Interviewer: The target is a non-specific serine/threonine protein kinase from Sneathia.

Target sequence: MEIGVSDTYIKISNVFIFDDYVIKEYYHRYDFVDHIVKNEMDINMRLLNLGISFIPKLLSVEKNMQKTKLAFKKIDGRTLASLKFSYMEFEEKFKIFMKILNMVKVLHINNLIHNDLSLANLMLNHDKEVYMIDFALSTSFNKKDSINDLNSLTYIGYKIFNVKFDIKADDIHNYIRKIGEIKYELLYKRGFKVKDL

Starting minibinder sequence: MLTEEEIDDMSAEELLDYILSFAKKKLNPEQFDIFKSLIEKAIEDSDGSKSDFLISLAEYFLEVAGKSVSPEEKDNFIYLLIQFARKIN

The two are predicted to dock like this:
């Protein structure tokens, strides 16, 4: 018989989803948690102050000795991990991917690396707007580690288009240009059948 | 205990070896096999959130290792897992 015996005693964080907002709770049982919380708060506020709107709006911070609660405006949509891209037209997929690329460009220009780009950390709302979430692993920009975001983009592209590709690029600007150069390769590889004969 | 500078200089592979070595000392063989399987699954799950998975892994370790690790060791181990997540991208 399993009872939820461990969660509040050993939990580092929890997420609670309501109709209009999302609460992330971080528990101050361990010293490093303060750094994660501060990192997520500071990055969110920094990007919002720059007028960047593709991240969740931080509505409130409540902190006491035991925990910190971060309340974010709920994004009315789904993670990309929950989507069936095979049901989408190619031009819609390409627009979504280009939006993600431009979001990463905005981060890198503003001295940030996401470091956890994945289908689970990207959301699509009903208006086809894309959002980026979960900055817990984000760091300041450096050229070496910025490649982590590009590698993640290549995997995300594979999942969106169902086509493997390899982009040799050392920054996001060159990556975006090269994606534009292979647009028709992405399209036509989906149109080929392995064996029609 | 490793310093932040030492951790920053380690490869992901070196850091994984250190994490597994520490876990092996603190867990019985069955618990260690579960822990190793979970961290390997996190490495292979490119669709998921690495932070969420590694935080869940840390919570498992702290639950089963319990009193065999000091508060300082718990903090250091969780920090190691998070730095490892940053390095595997």
């Amino acid at each position: 018989m399993e009872i939820g015996v461990s969660d509040t005693y050993i939990k580092i964080s929890n997420v609670f989803i309501f109709d209009d907002y999302v609460i992330k709770e971080y528990y101050h049982r361990y010293d490093f948690v303060d750094h994660i919380v501060k990192n997520e708060m500071d990055i969110n506020m920094r990007l919002l102050n720059l007028g960047i709107s593709f991240i969740p709006k931080l509505l409130s911070v409540e902190k006491n000795m035991q925990k910190t609660k971060l309340a974010f405006k709920k994004i009315d949509g789904r993670t990309l991990a929950s989507l069936k891209f095979s049901y989408m037209e190619f031009e819609e997929k390409f627009k979504i991917f280009m939006k993600i690329l431009n979001m990463v460009k905005v981060l890198h220009i503003n001295n940030l690396i996401h470091n956890d780009l994945s289908l689970a950390n990207l959301m699509l709302n009903h208006d086809k707007e894309v959002y980026m979430i979960d900055f817990a692993l984000s760091t300041s920009f450096n050229k070496k580690d910025s490649i982590n975001d590009l590698n993640s983009l290549t995997y995300i592209g594979y999942k969106i288009f169902n086509v493997k590709f390899d982009i040799k690029a050392d920054d996001i600007h060159n990556y975006i240009r090269k994606i534009g150069e292979i647009k028709y390769e992405l399209l036509y590889k989906r149109g080929f059948k392995v064996k029609d004969l | 205990m490793l310093t932040e500078e030492e951790i920053d200089d380690m490869s992901a592979e070196e850091l994984l070896d250190y994490i597994l070595s520490f876990a092996k000392k603190k867990l019985n063989p069955e618990q260690f096999d579960i822990f190793k399987s979970l961290i390997e699954k996190a490495i292979e799950d490119s669709d998921g959130s690495k932070s969420d998975f590694l935080i869940s892994l840390a919570e498992y370790f702290l639950e089963v290792a319990g009193k065999s690790v000091s508060p300082e060791e718990k903090d250091n181990f969780i920090y190691l897992l998070i730095q490892f997540a940053r390095k595997i991208n």

Designer: All structures and binding effects here are computer predictions, not measurements.

Interviewer: What happens with the binder edits K50P+K74I?

Designer: K50 hydrogen-bonds through its backbone to target D116, and K74 grazes target Y30. Predicted binding is greatly reduced, and no reliable pose emerges. Proline lacks a backbone NH to donate, a plausible cause, though the edits are not separated.

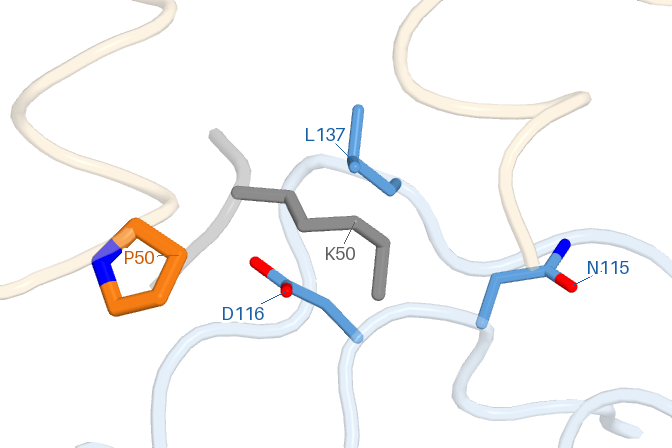
K50P laid onto the earlier pose near target N115, D116 and L137, with the old side chain gray, the new one orange and target residues blue. These views use one predicted model apiece and draw its polar contacts as dashes; a bond that most other predictions lack is treated as absent in the text.

Interviewer: And D47R+I82V on the starting design?

Designer: Loop residue D47 hydrogen-bonds to target A120 and Y155, while I82 rests against target F32. Predicted binding is reduced, with the binder's placement uncertain. Either the reversed charge or the shorter hydrophobic side chain could be responsible.

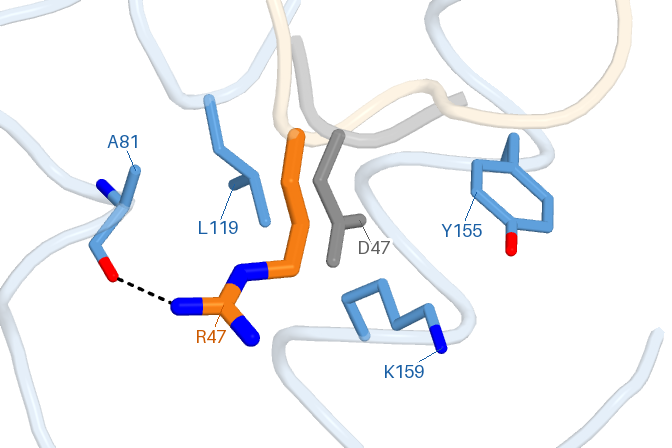
D47R near target L119, Y155 and K159.

Interviewer: What about D47N+R86Y?

Designer: D47 has those same bonds; R86, in helix 5, hydrogen-bonds to the target's L137 backbone and N148, and touches its T139. Again predicted binding is reduced. There is no dependable pose, but tyrosine may be unable to replace arginine's long-reaching hydrogen bond, or D47's charge may matter.

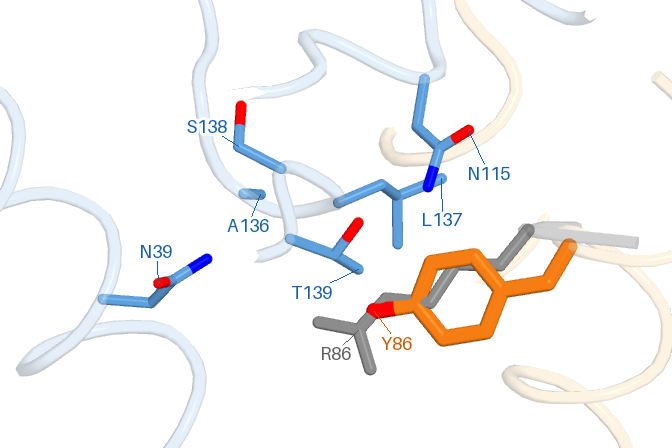
R86Y near target N115, L137 and T139.

Interviewer: How does S49H+S51Y fare?

Designer: Both serines hydrogen-bond to target D116 and D134, and S51 also touches target L137. Predicted binding is sharply reduced, leaving no clear pose. The rings may crowd this acidic site. The starting design remains the best design so far.

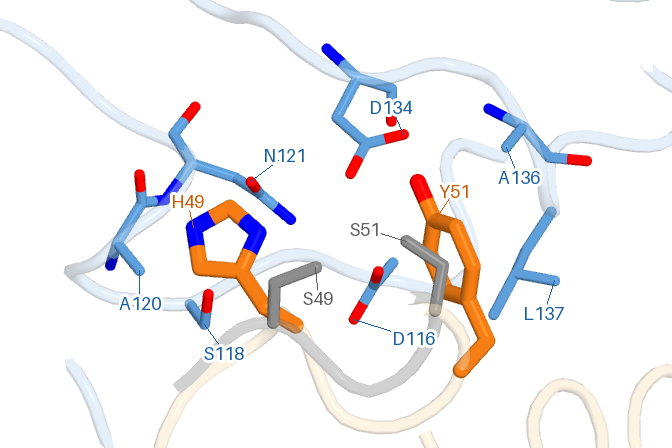
S49H+S51Y laid onto the earlier pose near target D116, D134 and L137.

Interviewer: And S51K alone?

Designer: This replaces the serine early in helix 4 that bonds to those target aspartates. Predicted binding is greatly improved. K51 keeps the backbone bond to target D116, forms a salt bridge with target D134, hydrogen-bonds to target Y26, and lies against target I36, A136 and L137. Lysine probably fits because its hydrocarbon stem covers nonpolar surface while its charged tip reaches the acid, despite target K24 nearby. The binder also shifts, and its D9 pairs with target K144. This becomes the best design so far.

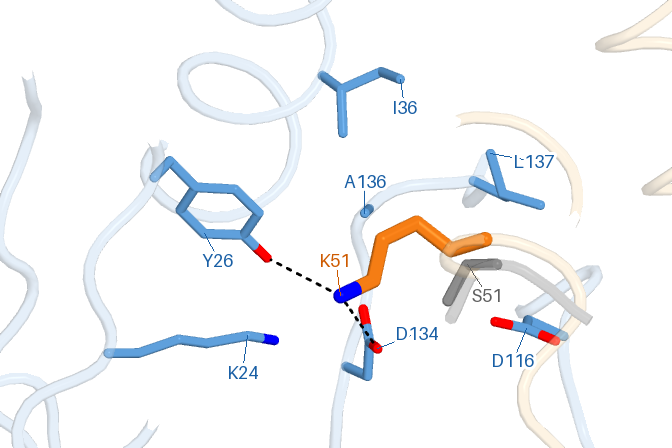
S51K among target K24, Y26, I36, D116 and D134.

Interviewer: With K51 carried forward, what does S49W do?

Designer: S49, in the loop before helix 4, hydrogen-bonds to target D116. The edit leaves predicted binding greatly reduced, without a trustworthy pose. Together with the earlier histidine design, this suggests the position needs a small polar side chain.

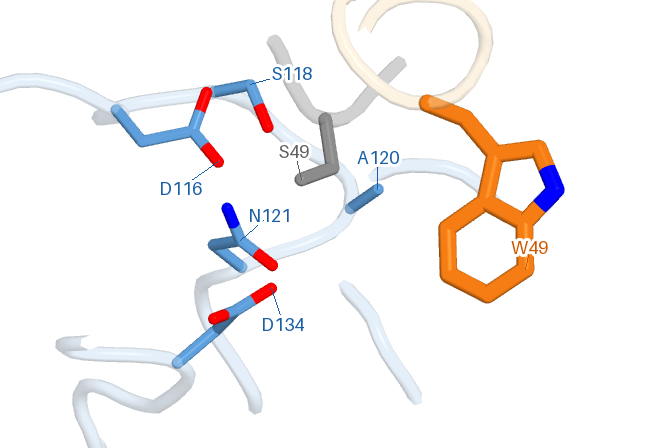
S49W near target D116, S118 and D134.

Interviewer: What about K51S+Y60F?

Designer: K51 holds the salt bridge to target D134, and Y60 only brushes target I10. Predicted binding is reduced. S51 recovers its original contacts, while F60 has no lasting partner. Losing lysine's charge and reach is the likely cause, given the effect of S51K alone.

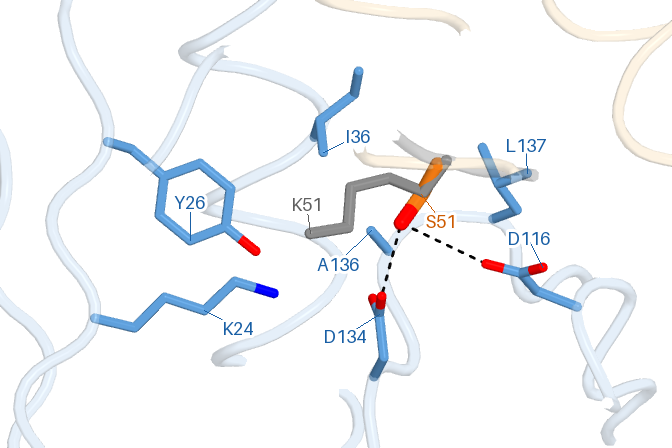
K51S near target Y26, D116 and D134.

Interviewer: And R86H?

Designer: R86 touches target N115, L137 and T139, with hydrogen bonds to the target's L137 backbone and N148. Predicted binding is strongly reduced. No convincing pose remains. Histidine is shorter and mostly neutral, so, like tyrosine, it probably cannot reproduce arginine's reach and bonding.

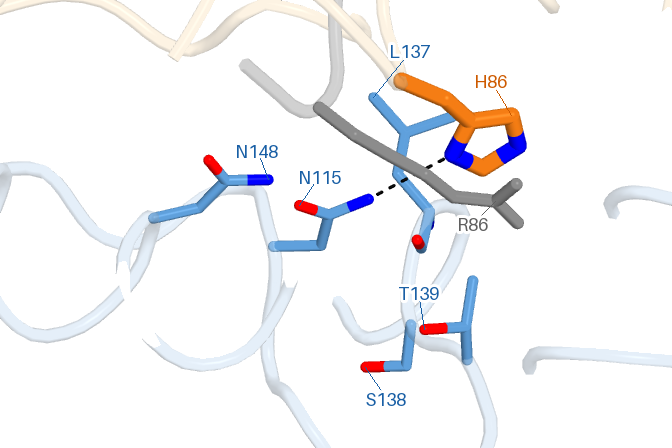
R86H near target N115, L137, T139 and N148.

Interviewer: What comes of K41Y+L54I?

Designer: K41, in helix 3, has no consistent target contact, and L54 skims target I36 and L137. Predicted binding is essentially unchanged. Y41 settles against target M1 and I3, while I54 makes no stable contact. The new packing may add little, or the edits may offset each other. Neither is kept.

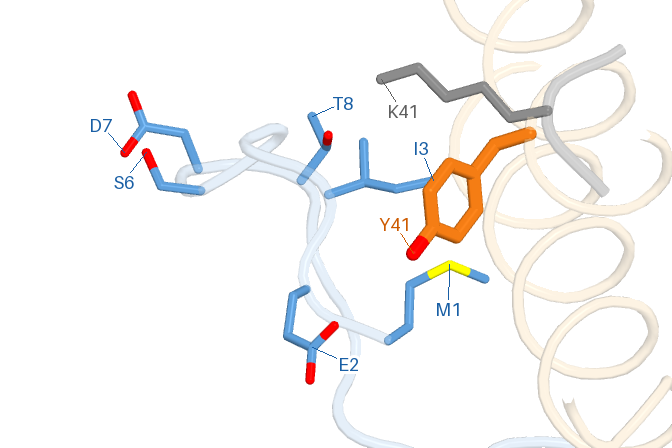
K41Y near target M1, E2 and I3.

Interviewer: And L54W+L62F?

Designer: Both sit in helix 4, with L54 at the edge of target I36 and L137, and L62 against target Y30 and F32. Here predicted binding is greatly reduced. W54 finds no steady partner, and F62 keeps only target Y30. The binder shifts, separating its A58 from target F32 and breaking its K51 bond to target Y26. The added bulk probably unseats the helix.

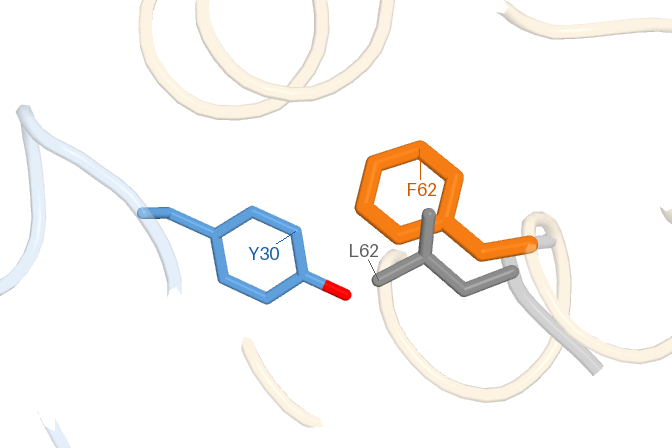
L62F near target Y30, with the old binder laid onto the new pose.

Interviewer: How about I34Y+D45L?

Designer: Neither I34 in helix 3 nor loop residue D45 contacts the target consistently. Predicted binding is reduced. L45 reaches target Y155 and Y34 stays unengaged, but binder D9 and K51 lose their bonds to target K144 and Y26, respectively. Those losses may outweigh the new packing.

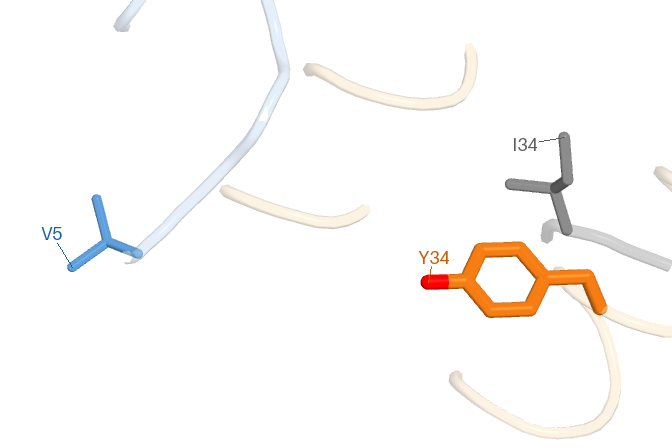
I34Y with target V5.

Interviewer: What does L62W do alone?

Designer: L62 lies against target Y30 and F32. With tryptophan, predicted binding is reduced. W62 retains target Y30 but loses F32, as phenylalanine did, suggesting that leucine fits this aromatic pair better than a large ring does.

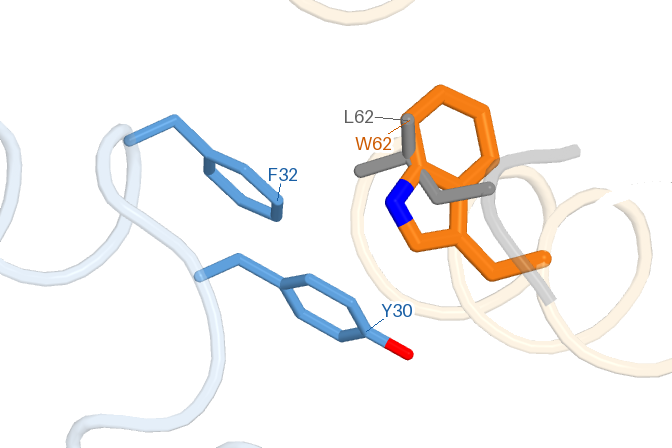
L62W near target Y30 and F32.

Interviewer: And K41S+Y60I?

Designer: K41 has no regular partner, and Y60 grazes target I10. The pair gives reduced predicted binding. Neither new residue holds a target contact, yet the binder moves, losing its D9 salt bridge to target K144 and its G48 backbone bond to target S118. The contacts do not explain why it moves.

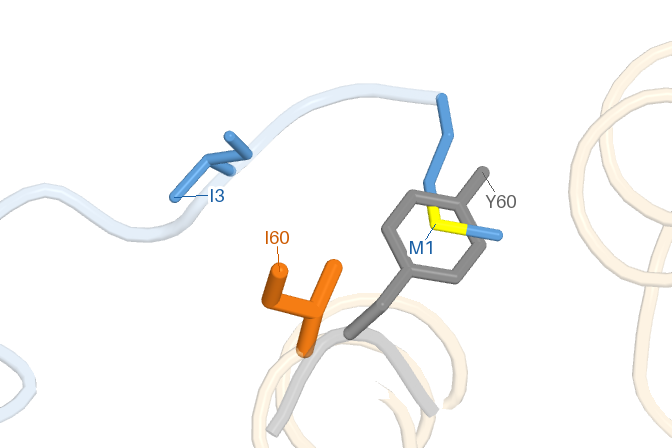
Y60I near target M1 and I3, with the old binder laid onto the new pose.

Interviewer: What happens with E59I+A85T?

Designer: E59, in helix 4, leans on target I12 and Y30; A85 lightly touches target N115 and L137. Predicted binding stays about the same. I59 adds target I10 and T85 just reaches target L137, but hydrogen bonds to target S118 and Y26 disappear. Gains and losses may cancel. The best design so far still carries only S51K.

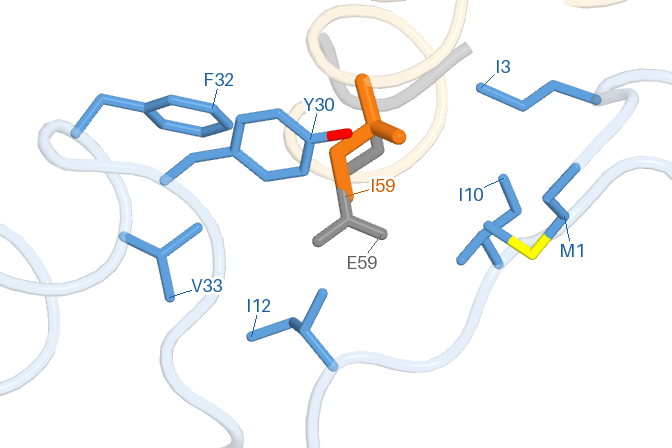
E59I near target I10, I12 and Y30.

Interviewer: And D9N+S46L?

Designer: D9, in helix 1, forms the salt bridge with target K144, and loop residue S46 touches and hydrogen-bonds to target Y155. Predicted binding is improved. N9 hydrogen-bonds to target K144, L46 lies against target Y155, and binder D47 gains a backbone bond with target L119. Leucine on the aromatic ring may seat the loop better, though neither edit can be credited alone. Both are carried forward.

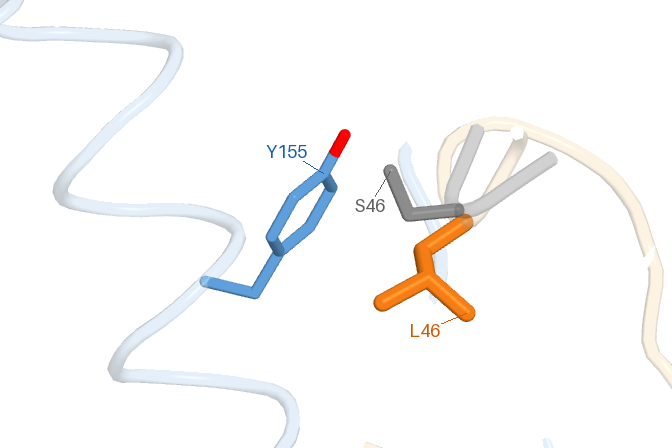
S46L beside target Y155.

Interviewer: How does S56Q+E59A fare?

Designer: In helix 4, S56 has no stable contact, and E59 now touches target I12. This design has improved predicted binding. Q56 brushes target M1, E2 and I3, while A59 meets target I3 and Y30. Binder D52 and I55 gain contact with target M1, and I55 also with target V33. A small, uncharged residue at 59 may let this largely nonpolar surface close in, though Q56 could contribute. Both edits join the best design so far.

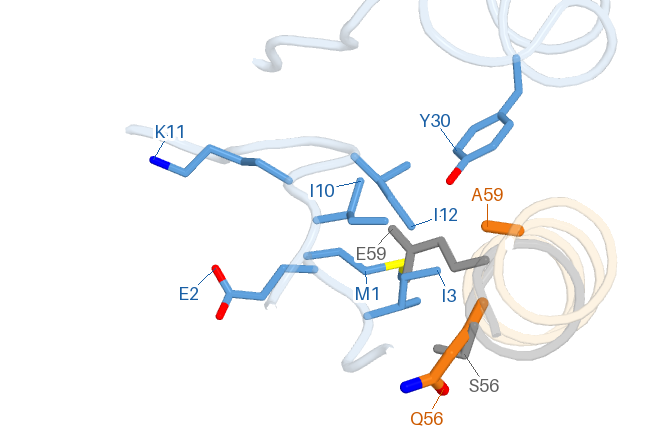
S56Q+E59A near target M1, I3, I12 and Y30.

Interviewer: What about Y60L+S68K?

Designer: Y60 now skims target I3 and G4, and S68 has no lasting contact. Predicted binding is reduced. L60 only grazes target I3, and K68 finds no partner. Binder D52, I55 and A59 lose their contacts with target M1, V33 and I3, respectively. Y60 may support that packing indirectly, but its role is not isolated.

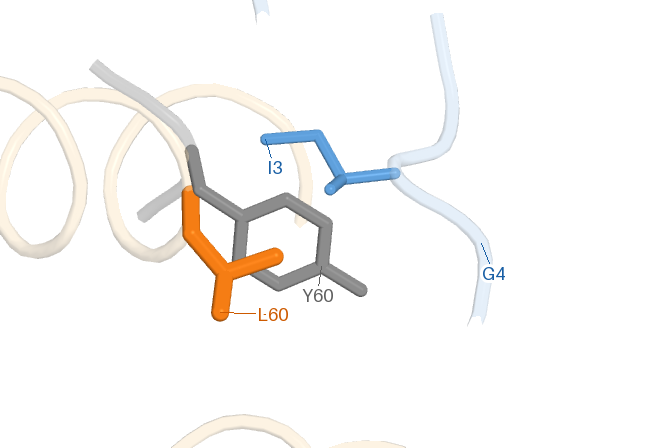
Y60L near target I3 and G4.

Interviewer: Which design is best overall?

Designer: The one carrying D9N+S46L+S51K+S56Q+E59A. Its predicted binding is greatly improved over the start, and its interface is modelled with confidence.

Final sequence: MLTEEEIDNMSAEELLDYILSFAKKKLNPEQFDIFKSLIEKAIEDLDGSKKDFLIQLAAYFLEVAGKSVSPEEKDNFIYLLIQFARKIN

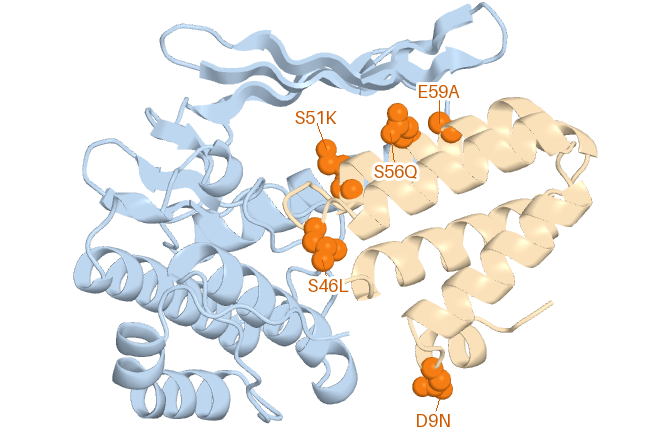
The final complex, with the target pale blue, the binder pale orange and side chains that differ from the start as orange spheres.

Interviewer: What does this target want from a binder?

Designer: The predictions favor lysine at binder position 51 most clearly, reaching target D134 and Y26. Beside it, they favor a small polar S49 and a backbone at 50 able to bond to target D116. Arginine suits position 86, against target N115 and L137.

Along helix 4, binder I55, A58, A59 and L62 cover the nonpolar surface around target I3, I12, Y30 and F32, with leucine preferred at 62. In the loop, binder L46 meets target Y155, and binder D47 pairs with target K159. The support for L46 comes jointly with N9, and that for A59 jointly with Q56.

The predictions disfavor large rings at binder positions 49 and 62, and replacing R86. Proline at 50, tyrosine at 51 and changes to D47 or Y60 also look unfavorable, although that evidence comes only from paired edits.